The target is a type I secretion C-terminal target domain-containing protein from *Acinetobacter* sp. WCHA55, possibly just one domain of it. The binder is a nanobody, a single antibody domain that reaches its target mainly through three loops, CDR1 to CDR3. Residues are numbered sequentially along each chain shown.

Target sequence: MAEEALKNSFVQQSLSRPLNAEDEVDTVVSGDTSNNTFTSDATVSELFVLNGGQDILKLIQNSSGETLVDYVSDFKVTEDKLDLSEFLDSNHVNSSNIQDYLGVSYDADLKTNTVSVRTDLNGNSKDILVLTNQSEYLSVQDLLINQAVMY

Starting nanobody: QVQLQESGGGLVQAGESLRLSCAASGGTLSLYRTGWFRQAPGKEREFVASIDRGGVIRYAMDFVKGRFTISRDNSKNTLYLQMNSLKPEDTAVYYCAASSREGNSVSAEDFDYWGQGTQVTVSS

Predicted complex (target, then binder):
């Protein structure tokens, strides 16, 4: 009880915020049940609540170089798309090499898939998005098969 | 040029509710990203909530915690802020704002059109 409550201490507020987002985000962003296009604010961390529909989330790269991580509470790989064109340079990234630039790691305890990118093969990988409420690993291959990444 | 006029402020007791209205003239609100800011005495103006042109809603996390709801009625060309469970720390002048700029920044500098403000005072 206490340990589980502690693990979930920043998860749920009246807006159904994700696990581990309580003190990490500055704004909550909400769509409706239709098809919405969301564009992130690169200057703050945000919690996205897509609310169904076939949605596109465009992530904007922070020019300061600081790592800001956004959260999505209800991403569905078969319906929703991530527009990562600001992180993945189409002159160098293609279907054959995208796995060198894009990664996903899964945390079964938190039920999160964390998306990371590398903008330069010689540079470090950066976490940019946490998908919460995830019952299983969502690999880069799963994203590609479902056409859920735009670059 | 769009012009914005707030109303609905006043003095209320802690725990009560208010609904603020922002009537627009000279322009159509749905063509703008629109929102609410507030400024408490001695503090900088801070973001409360916004609706973009596509209907996507943003809320500031730190002080609203689900008590405030923004909405827009396009048939009345009016933006609303429903404020429930009001607390003394919600005491501020509330401003309606609109932006025609590209992007989604919630910084006050990115909003071009402002109302004159309406005072909300919450007594303990």
């Amino acid at each position: 009880m206490a340990e589980e409550a502690l693990k979930n201490s920043f998860v749920q507020q009246s807006l159904s915020r994700p696990l581990n987002a309580e003190d990490e985000v500055d704004t909550v962003v909400s769509g409706d049940t239709s098809n919405n296009t969301f564009t992130s604010d690169a200057t703050v961390s945000e919690l996205f609540v897509l609310n169904g529909g076939q949605d596109i989330l465009k992530l904007i790269q922070n020019s300061s170089g600081e790592t800001l991580v956004d959260y999505v509470s209800d991403f569905k790989v078969t319906e929703d798309k991530l527009d990562l064109s600001e992180f993945l340079d189409s002159n160098h990234v293609n279907s054959s090499n995208i796995q060198d630039y894009l990664g996903v790691s899964y945390d079964a305890d938190l039920k999160t898939n964390t998306v990371s990118v590398r903008t330069d093969l010689n540079g470090n990988s950066k976490d940019i998005l946490v998908l919460t409420n995830q019952s299983e690993y969502l690999s880069v291959q799963d994203l590609l098969i479902n056409q859920a990444v735009m670059y | 040029q769009v012009q914005l006029q707030e109303s609905g402020g006043g003095l209320v007791q802690a725990g009560e509710s208010l609904r603020l209205s922002c009537a627009a003239s000279g322009g159509t609100l749905s063509l703008y990203r629109t929102g609410w800011f507030r400024q408490a005495p001695g503090k900088e103006r801070e973001f409360v909530a916004s609706i973009d042109r596509g209907g996507v809603i943003r809320y500031a996390m730190d002080f609203v915690k689900g008590r405030f709801t923004i909405s827009r009625d396009n048939s009345k060309n009016t933006l609303y802020l429903q404020m429930n469970s009001l607390k003394p720390e919600d005491t501020a002048v509330y401003y309606c704002a609109a932006s025609s700029r590209e992007g989604n920044s919630v910084s006050a500098e990115d909003f071009d059109y402002w109302g004159q403000g309406t005072q909300v005072t919450v007594s303990s």

Every structure and every verdict here is computed; nothing has been tested at the bench, so whether any of these designs binds is unknown.

In the starting model, the nanobody's CDR2 lies along a target strand. Binder residues I57 and Y59 pair backbone to backbone with target S30 and V28, and framework residue M61 does the same with D26 while resting on V25, D26 and V28. Between them, R58 reaches out with its side chain: it lies against V29, hydrogen-bonds to the backbone of T39 and forms a salt bridge with E46. V56 sits on F38. From CDR3, the N104 side chain hydrogen-bonds to the backbone of T39. Each trial below changes one or two binder residues and is compared with the running best, which at first is this design.

### Trial 1: R58→Y

Carrying R58→Y, the modelled complex with the target appears far less stable than the running best, so R58 stays. In CDR2, arginine touches V29, T39 and E46 at once. The model cannot place tyrosine with any assurance. A likely reason is charge: tyrosine is neutral and cannot replace the salt bridge to E46.

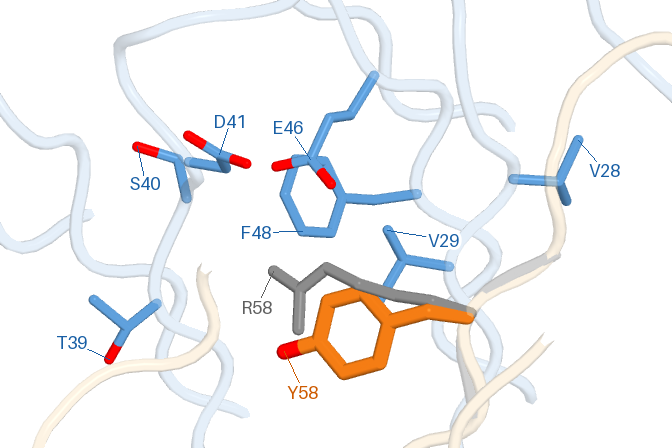
Close-up of R58→Y laid onto the earlier pose, with the old side chain gray, the new one orange and target residues, including V29, T39 and E46, blue. Throughout, dashed lines are the polar contacts of just the one model drawn; the description keeps to bonds found in a majority of the models.

### Trial 2: V56→T

The substitution V56→T likely disfavors complex formation, by prediction, and is not kept. Position 56, in CDR2, rests on target F38 before and after the change. Elsewhere, R58 now also meets T27, and M61 meets E22. The loss may reflect polarity, since threonine is a less greasy partner than valine for an aromatic ring.

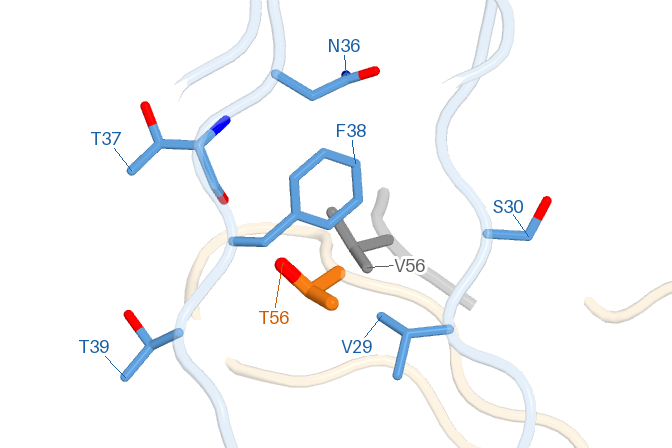
Close-up of V56→T beside target residues N36, F38 and T39.

### Trial 3: R58→Q + V106→K

On this prediction, R58→Q + V106→K would make binding much weaker, and the running best is unchanged. Glutamine is polar but uncharged, so the salt bridge to E46 is not available to it. V106, in CDR3, only grazes D41 beforehand. Neither new side chain settles into a reliable position, and the pair cannot be separated to say how much each contributes.

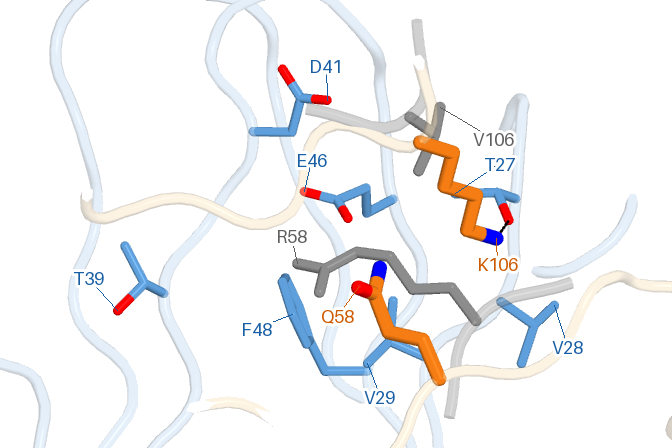
Close-up of R58→Q + V106→K, with target residues V29, T39, D41 and E46 among those drawn.

### Trial 4: R58→N + Y59→F

Our calculations indicate that R58→N + Y59→F disfavors complex formation with the target, and neither change is carried forward. N58 still touches V29 and gains a hydrogen bond to T27, but the links to T39 and E46 are gone. F59 keeps the backbone pairing with V28. The whole binder shifts, and V56 picks up N36. Asparagine is shorter than arginine and uncharged, which may matter here, though this trial alone does not isolate it.

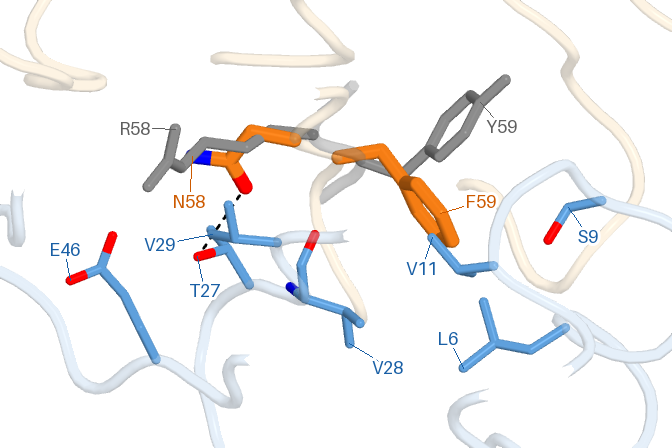
Close-up of R58→N + Y59→F, the old binder laid onto the new pose, near target residues T27, V28, V29 and E46.

### Trial 5: V56→F

Carrying V56→F, the complex with the target is predicted to be far less stable than the running best, and V56 is retained. Valine rests on F38; the model gives phenylalanine no dependable placement there. Phenylalanine is much bulkier, so the space beside F38 may be too small for it.

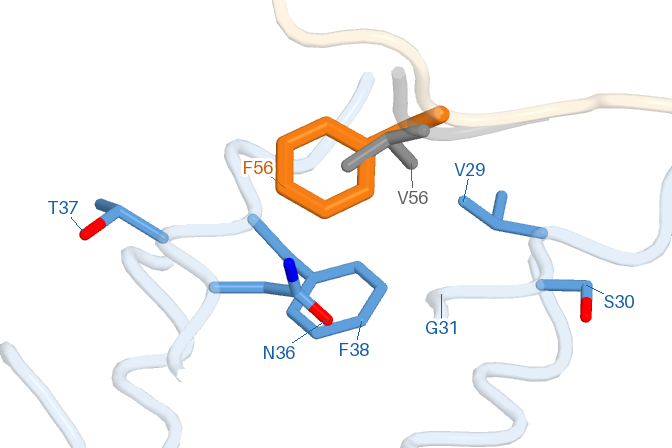
Close-up of V56→F beside target residues N36, T37 and F38.

### Trial 6: I57→L

The substitution I57→L likely favors complex formation, by prediction, and L57 joins the running best. The residue sits mid-CDR2, where its backbone pairs with that of S30, and the pairing is the same afterward. Both side chains are greasy and equal in size, differing only in branching. The contacts do not explain the gain.

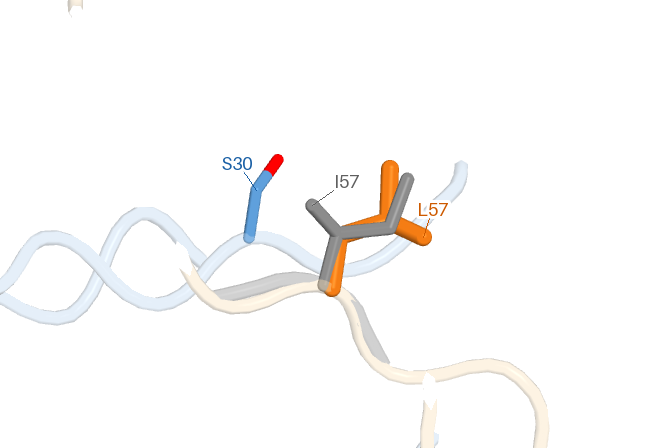
Close-up of I57→L beside target residue S30.

### Trial 7: E102→R

On this prediction, E102→R would make binding weaker, and E102 stays. This CDR3 position has no steady contact with the target, either as glutamate or as arginine. The change reverses a charge, but nothing at the interface shows why that should cost anything.

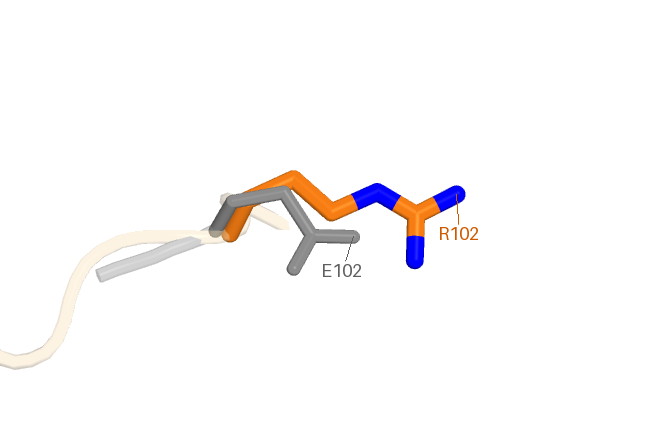
Close-up of E102→R, the old binder laid onto the new pose, with no target residue near enough to be drawn.

### Trial 8: N104→G

Our calculations indicate that N104→G favors complex formation with the target, and G104 joins L57 in the running best. Asparagine's side chain hydrogen-bonds to the backbone of T39; glycine has no side chain to do so and only brushes T39, S40 and D41. Meanwhile V56 gains contact with N36. Glycine's small size may let the two surfaces settle together better, enough to outweigh the lost bond.

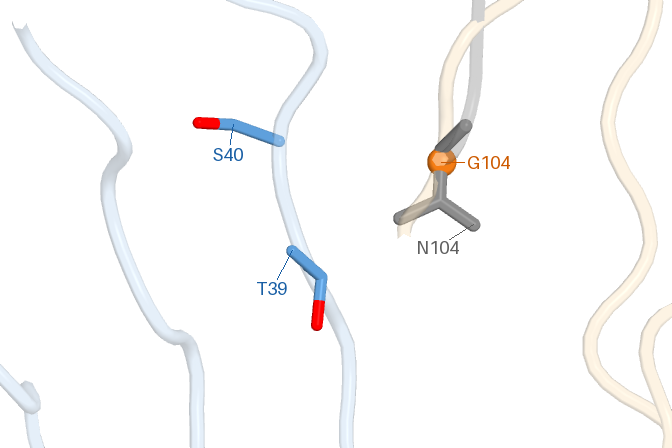
Close-up of N104→G beside target residues T39 and S40.

### Trial 9: D52→Q + G103→Y

Carrying D52→Q + G103→Y, the modelled complex appears less stable than the running best, and both are set aside. D52, in CDR2, has a slight contact with T37 that Q52 does not hold. In CDR3, Y103 lies against T39, which G103 merely grazes, and R58 also reaches T27. Added contact does not bring a better prediction here, and the two changes cannot be told apart.

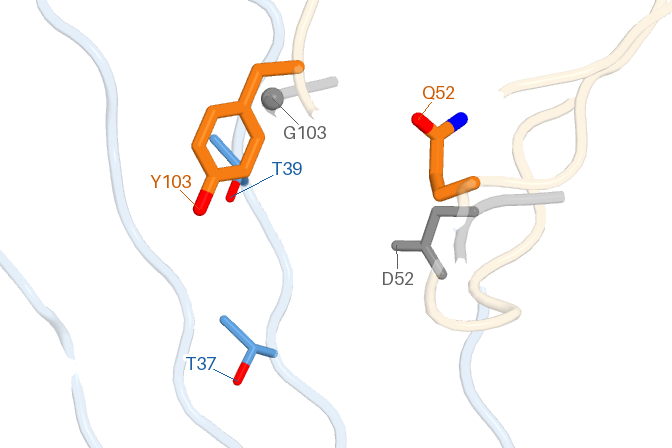
Close-up of D52→Q + G103→Y beside target residues T37 and T39.

### Trial 10: R58→P

The substitution R58→P likely disfavors complex formation strongly, by prediction, so arginine remains. Its contacts with V29, the T39 backbone and E46 have no trustworthy replacement in the model. Proline is short and uncharged, so it can supply neither the reach nor the salt bridge.

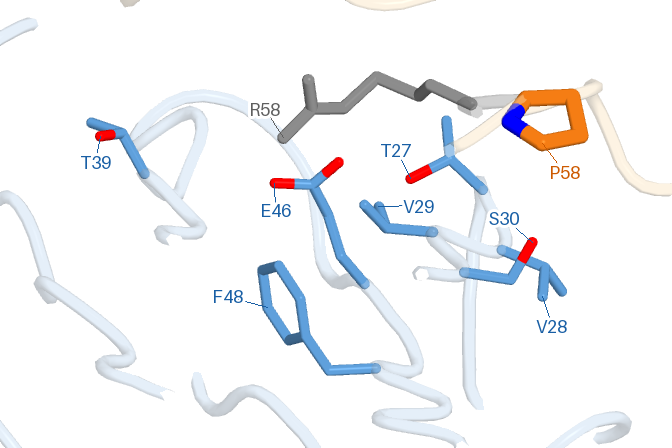
Close-up of R58→P laid onto the earlier pose, near target residues V29, T39 and E46.

### Trial 11: G54→R + R58→T

On this prediction, G54→R + R58→T would make binding much weaker, and neither is kept. T58 touches T27 and V29 but loses T39 and E46. R54, also in CDR2, finds no lasting partner, although G54 lies close to N36. The pose moves, and V56 loses N36. An arginine at 54 evidently does not make up for the one missing at 58, though the share of each change is unknown.

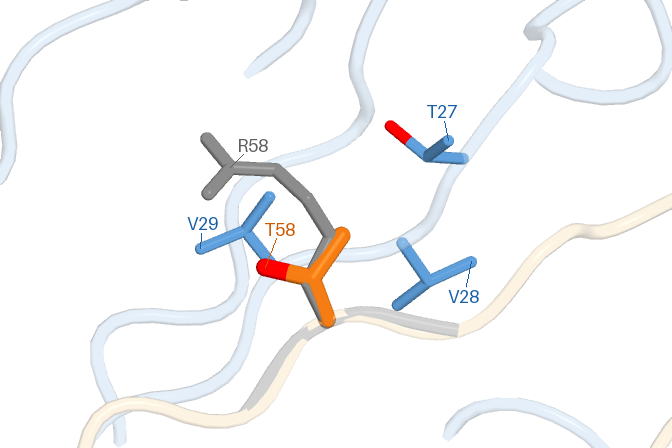
Close-up of R58→T, the old binder laid onto the new pose, beside target residues T27, V28 and V29.

### Trial 12: R58→Y + G104→S

Our calculations indicate that R58→Y + G104→S strongly disfavors complex formation with the target, and the running best stands. Tyrosine again lacks the charge to pair with E46, and neither it nor S104 is placed with confidence. The result agrees with R58→Y alone, but leaves the effect of serine at 104 open.

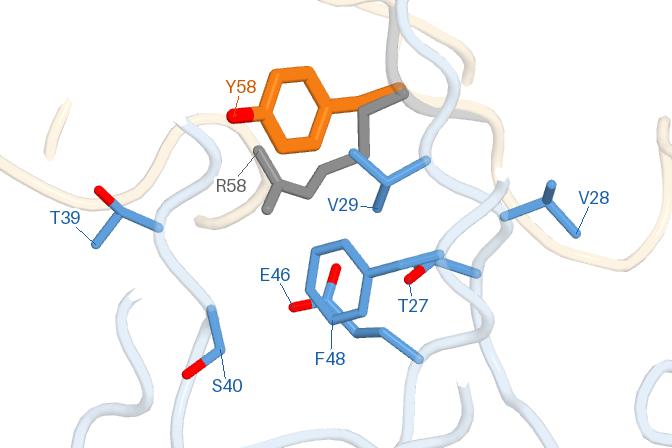
Close-up of R58→Y laid onto the earlier pose, near target residues V29, T39 and E46.

### Trial 13: Y59→D

Carrying Y59→D, the complex with the target is predicted to be far less stable than the running best, and Y59 stays. The backbone pairing with V28 survives, and binder F47 even gains contact with T27. What changes is the side chain: a large aromatic ring gives way to a small, negatively charged group, which may suit this position poorly.

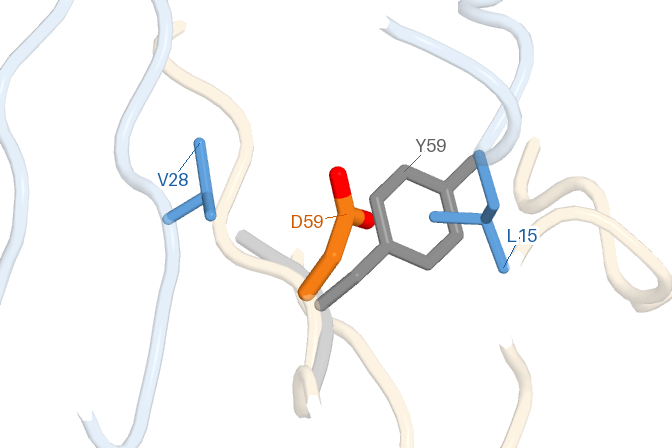
Close-up of Y59→D, the old binder laid onto the new pose, beside target residues L15 and V28.

### Trial 14: L57→I + V106→L

The substitutions L57→I + V106→L likely disfavor complex formation, by prediction, and L57 and V106 are kept. Both backbone links persist, from 57 to S30 and from 106 to D41, while V56 loses N36. The result is consistent with the earlier preference for leucine at 57, but V106→L may share the blame.

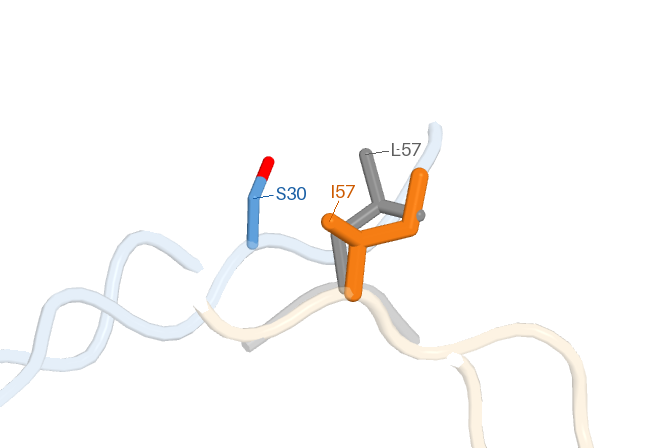
Close-up of L57→I beside target residue S30.

### Trial 15: Y59→F

On this prediction, Y59→F would make binding no different, and the running best keeps its tyrosine. The backbone pairing with V28 is intact. Phenylalanine is tyrosine without the hydroxyl, so that group seems dispensable, whereas the aromatic ring is present in both.

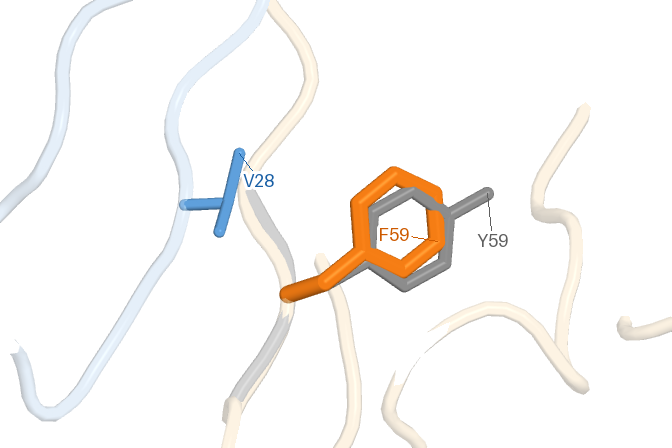
Close-up of Y59→F beside target residue V28.

### Trial 16: L31→D + S105→H

Our calculations indicate that L31→D + S105→H favors complex formation with the target, and both enter the running best. Position 31, in CDR1, has no steady target contact before or after. In CDR3, S105 only skims D41, whereas H105 lies against T39 and D41, its side chain hydrogen-bonding to the T39 backbone and its own backbone to D41. The pose shifts, V106 reaches V44, and binder D110 comes near D41, a pairing of like charges. Histidine's larger, polar ring plausibly helps, but L31→D is not isolated.

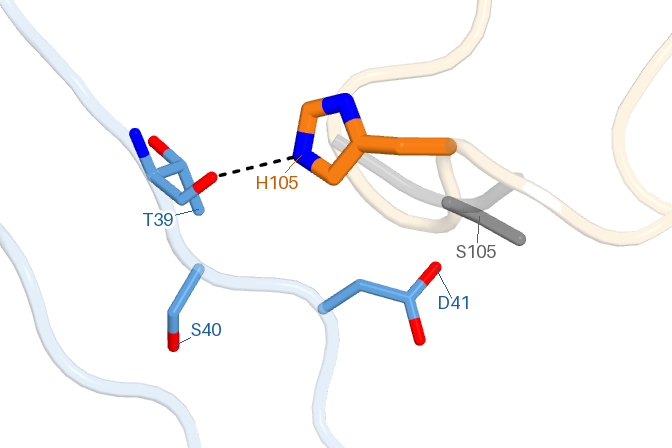
Close-up of S105→H beside target residues T39, S40 and D41.

### The final design

The overall best carries L31→D, I57→L, N104→G and S105→H, and is predicted to be far better than the start.

Final nanobody: QVQLQESGGGLVQAGESLRLSCAASGGTLSDYRTGWFRQAPGKEREFVASIDRGGVLRYAMDFVKGRFTISRDNSKNTLYLQMNSLKPEDTAVYYCAASSREGGHVSAEDFDYWGQGTQVTVSS

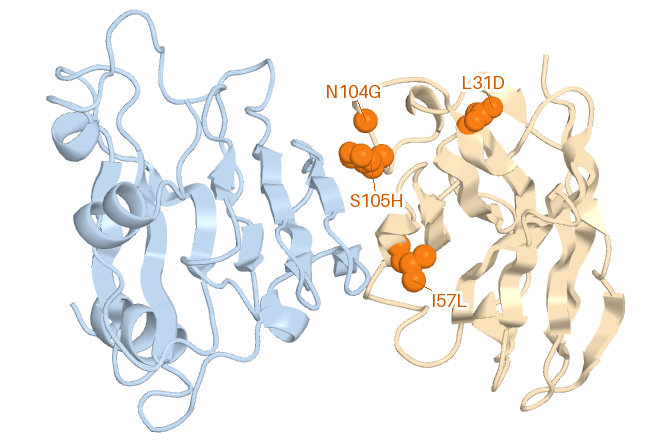
The whole final complex, target pale blue and binder pale orange, with the side chains that differ from the start as orange spheres.

### What this target wants from a binder

The predictions favor a CDR2 that pairs backbone to backbone with the target strand at V28 and S30, with M61 extending the pairing to D26. Within it, position 58 wants a long, positively charged side chain that can reach V29, T39 and E46 together. Every replacement tried for arginine falls short, and the tyrosine and proline results each come from that change alone.

Position 56 favors valine: threonine is worse and phenylalanine much worse, so avoid both added polarity and added bulk beside F38. Position 57 favors leucine over isoleucine, for reasons the contacts do not show. Position 59 accepts tyrosine or phenylalanine but not aspartate, so keep it aromatic and avoid negative charge.

In CDR3, glycine is favored over asparagine at 104, and histidine at 105 looks promising against T39 and D41, with the caution that it arrives together with L31→D. Keep E102 too, though its role is unexplained. Above all, backbone pairing that survives a substitution, or a newly gained contact, does not guarantee a better predicted complex.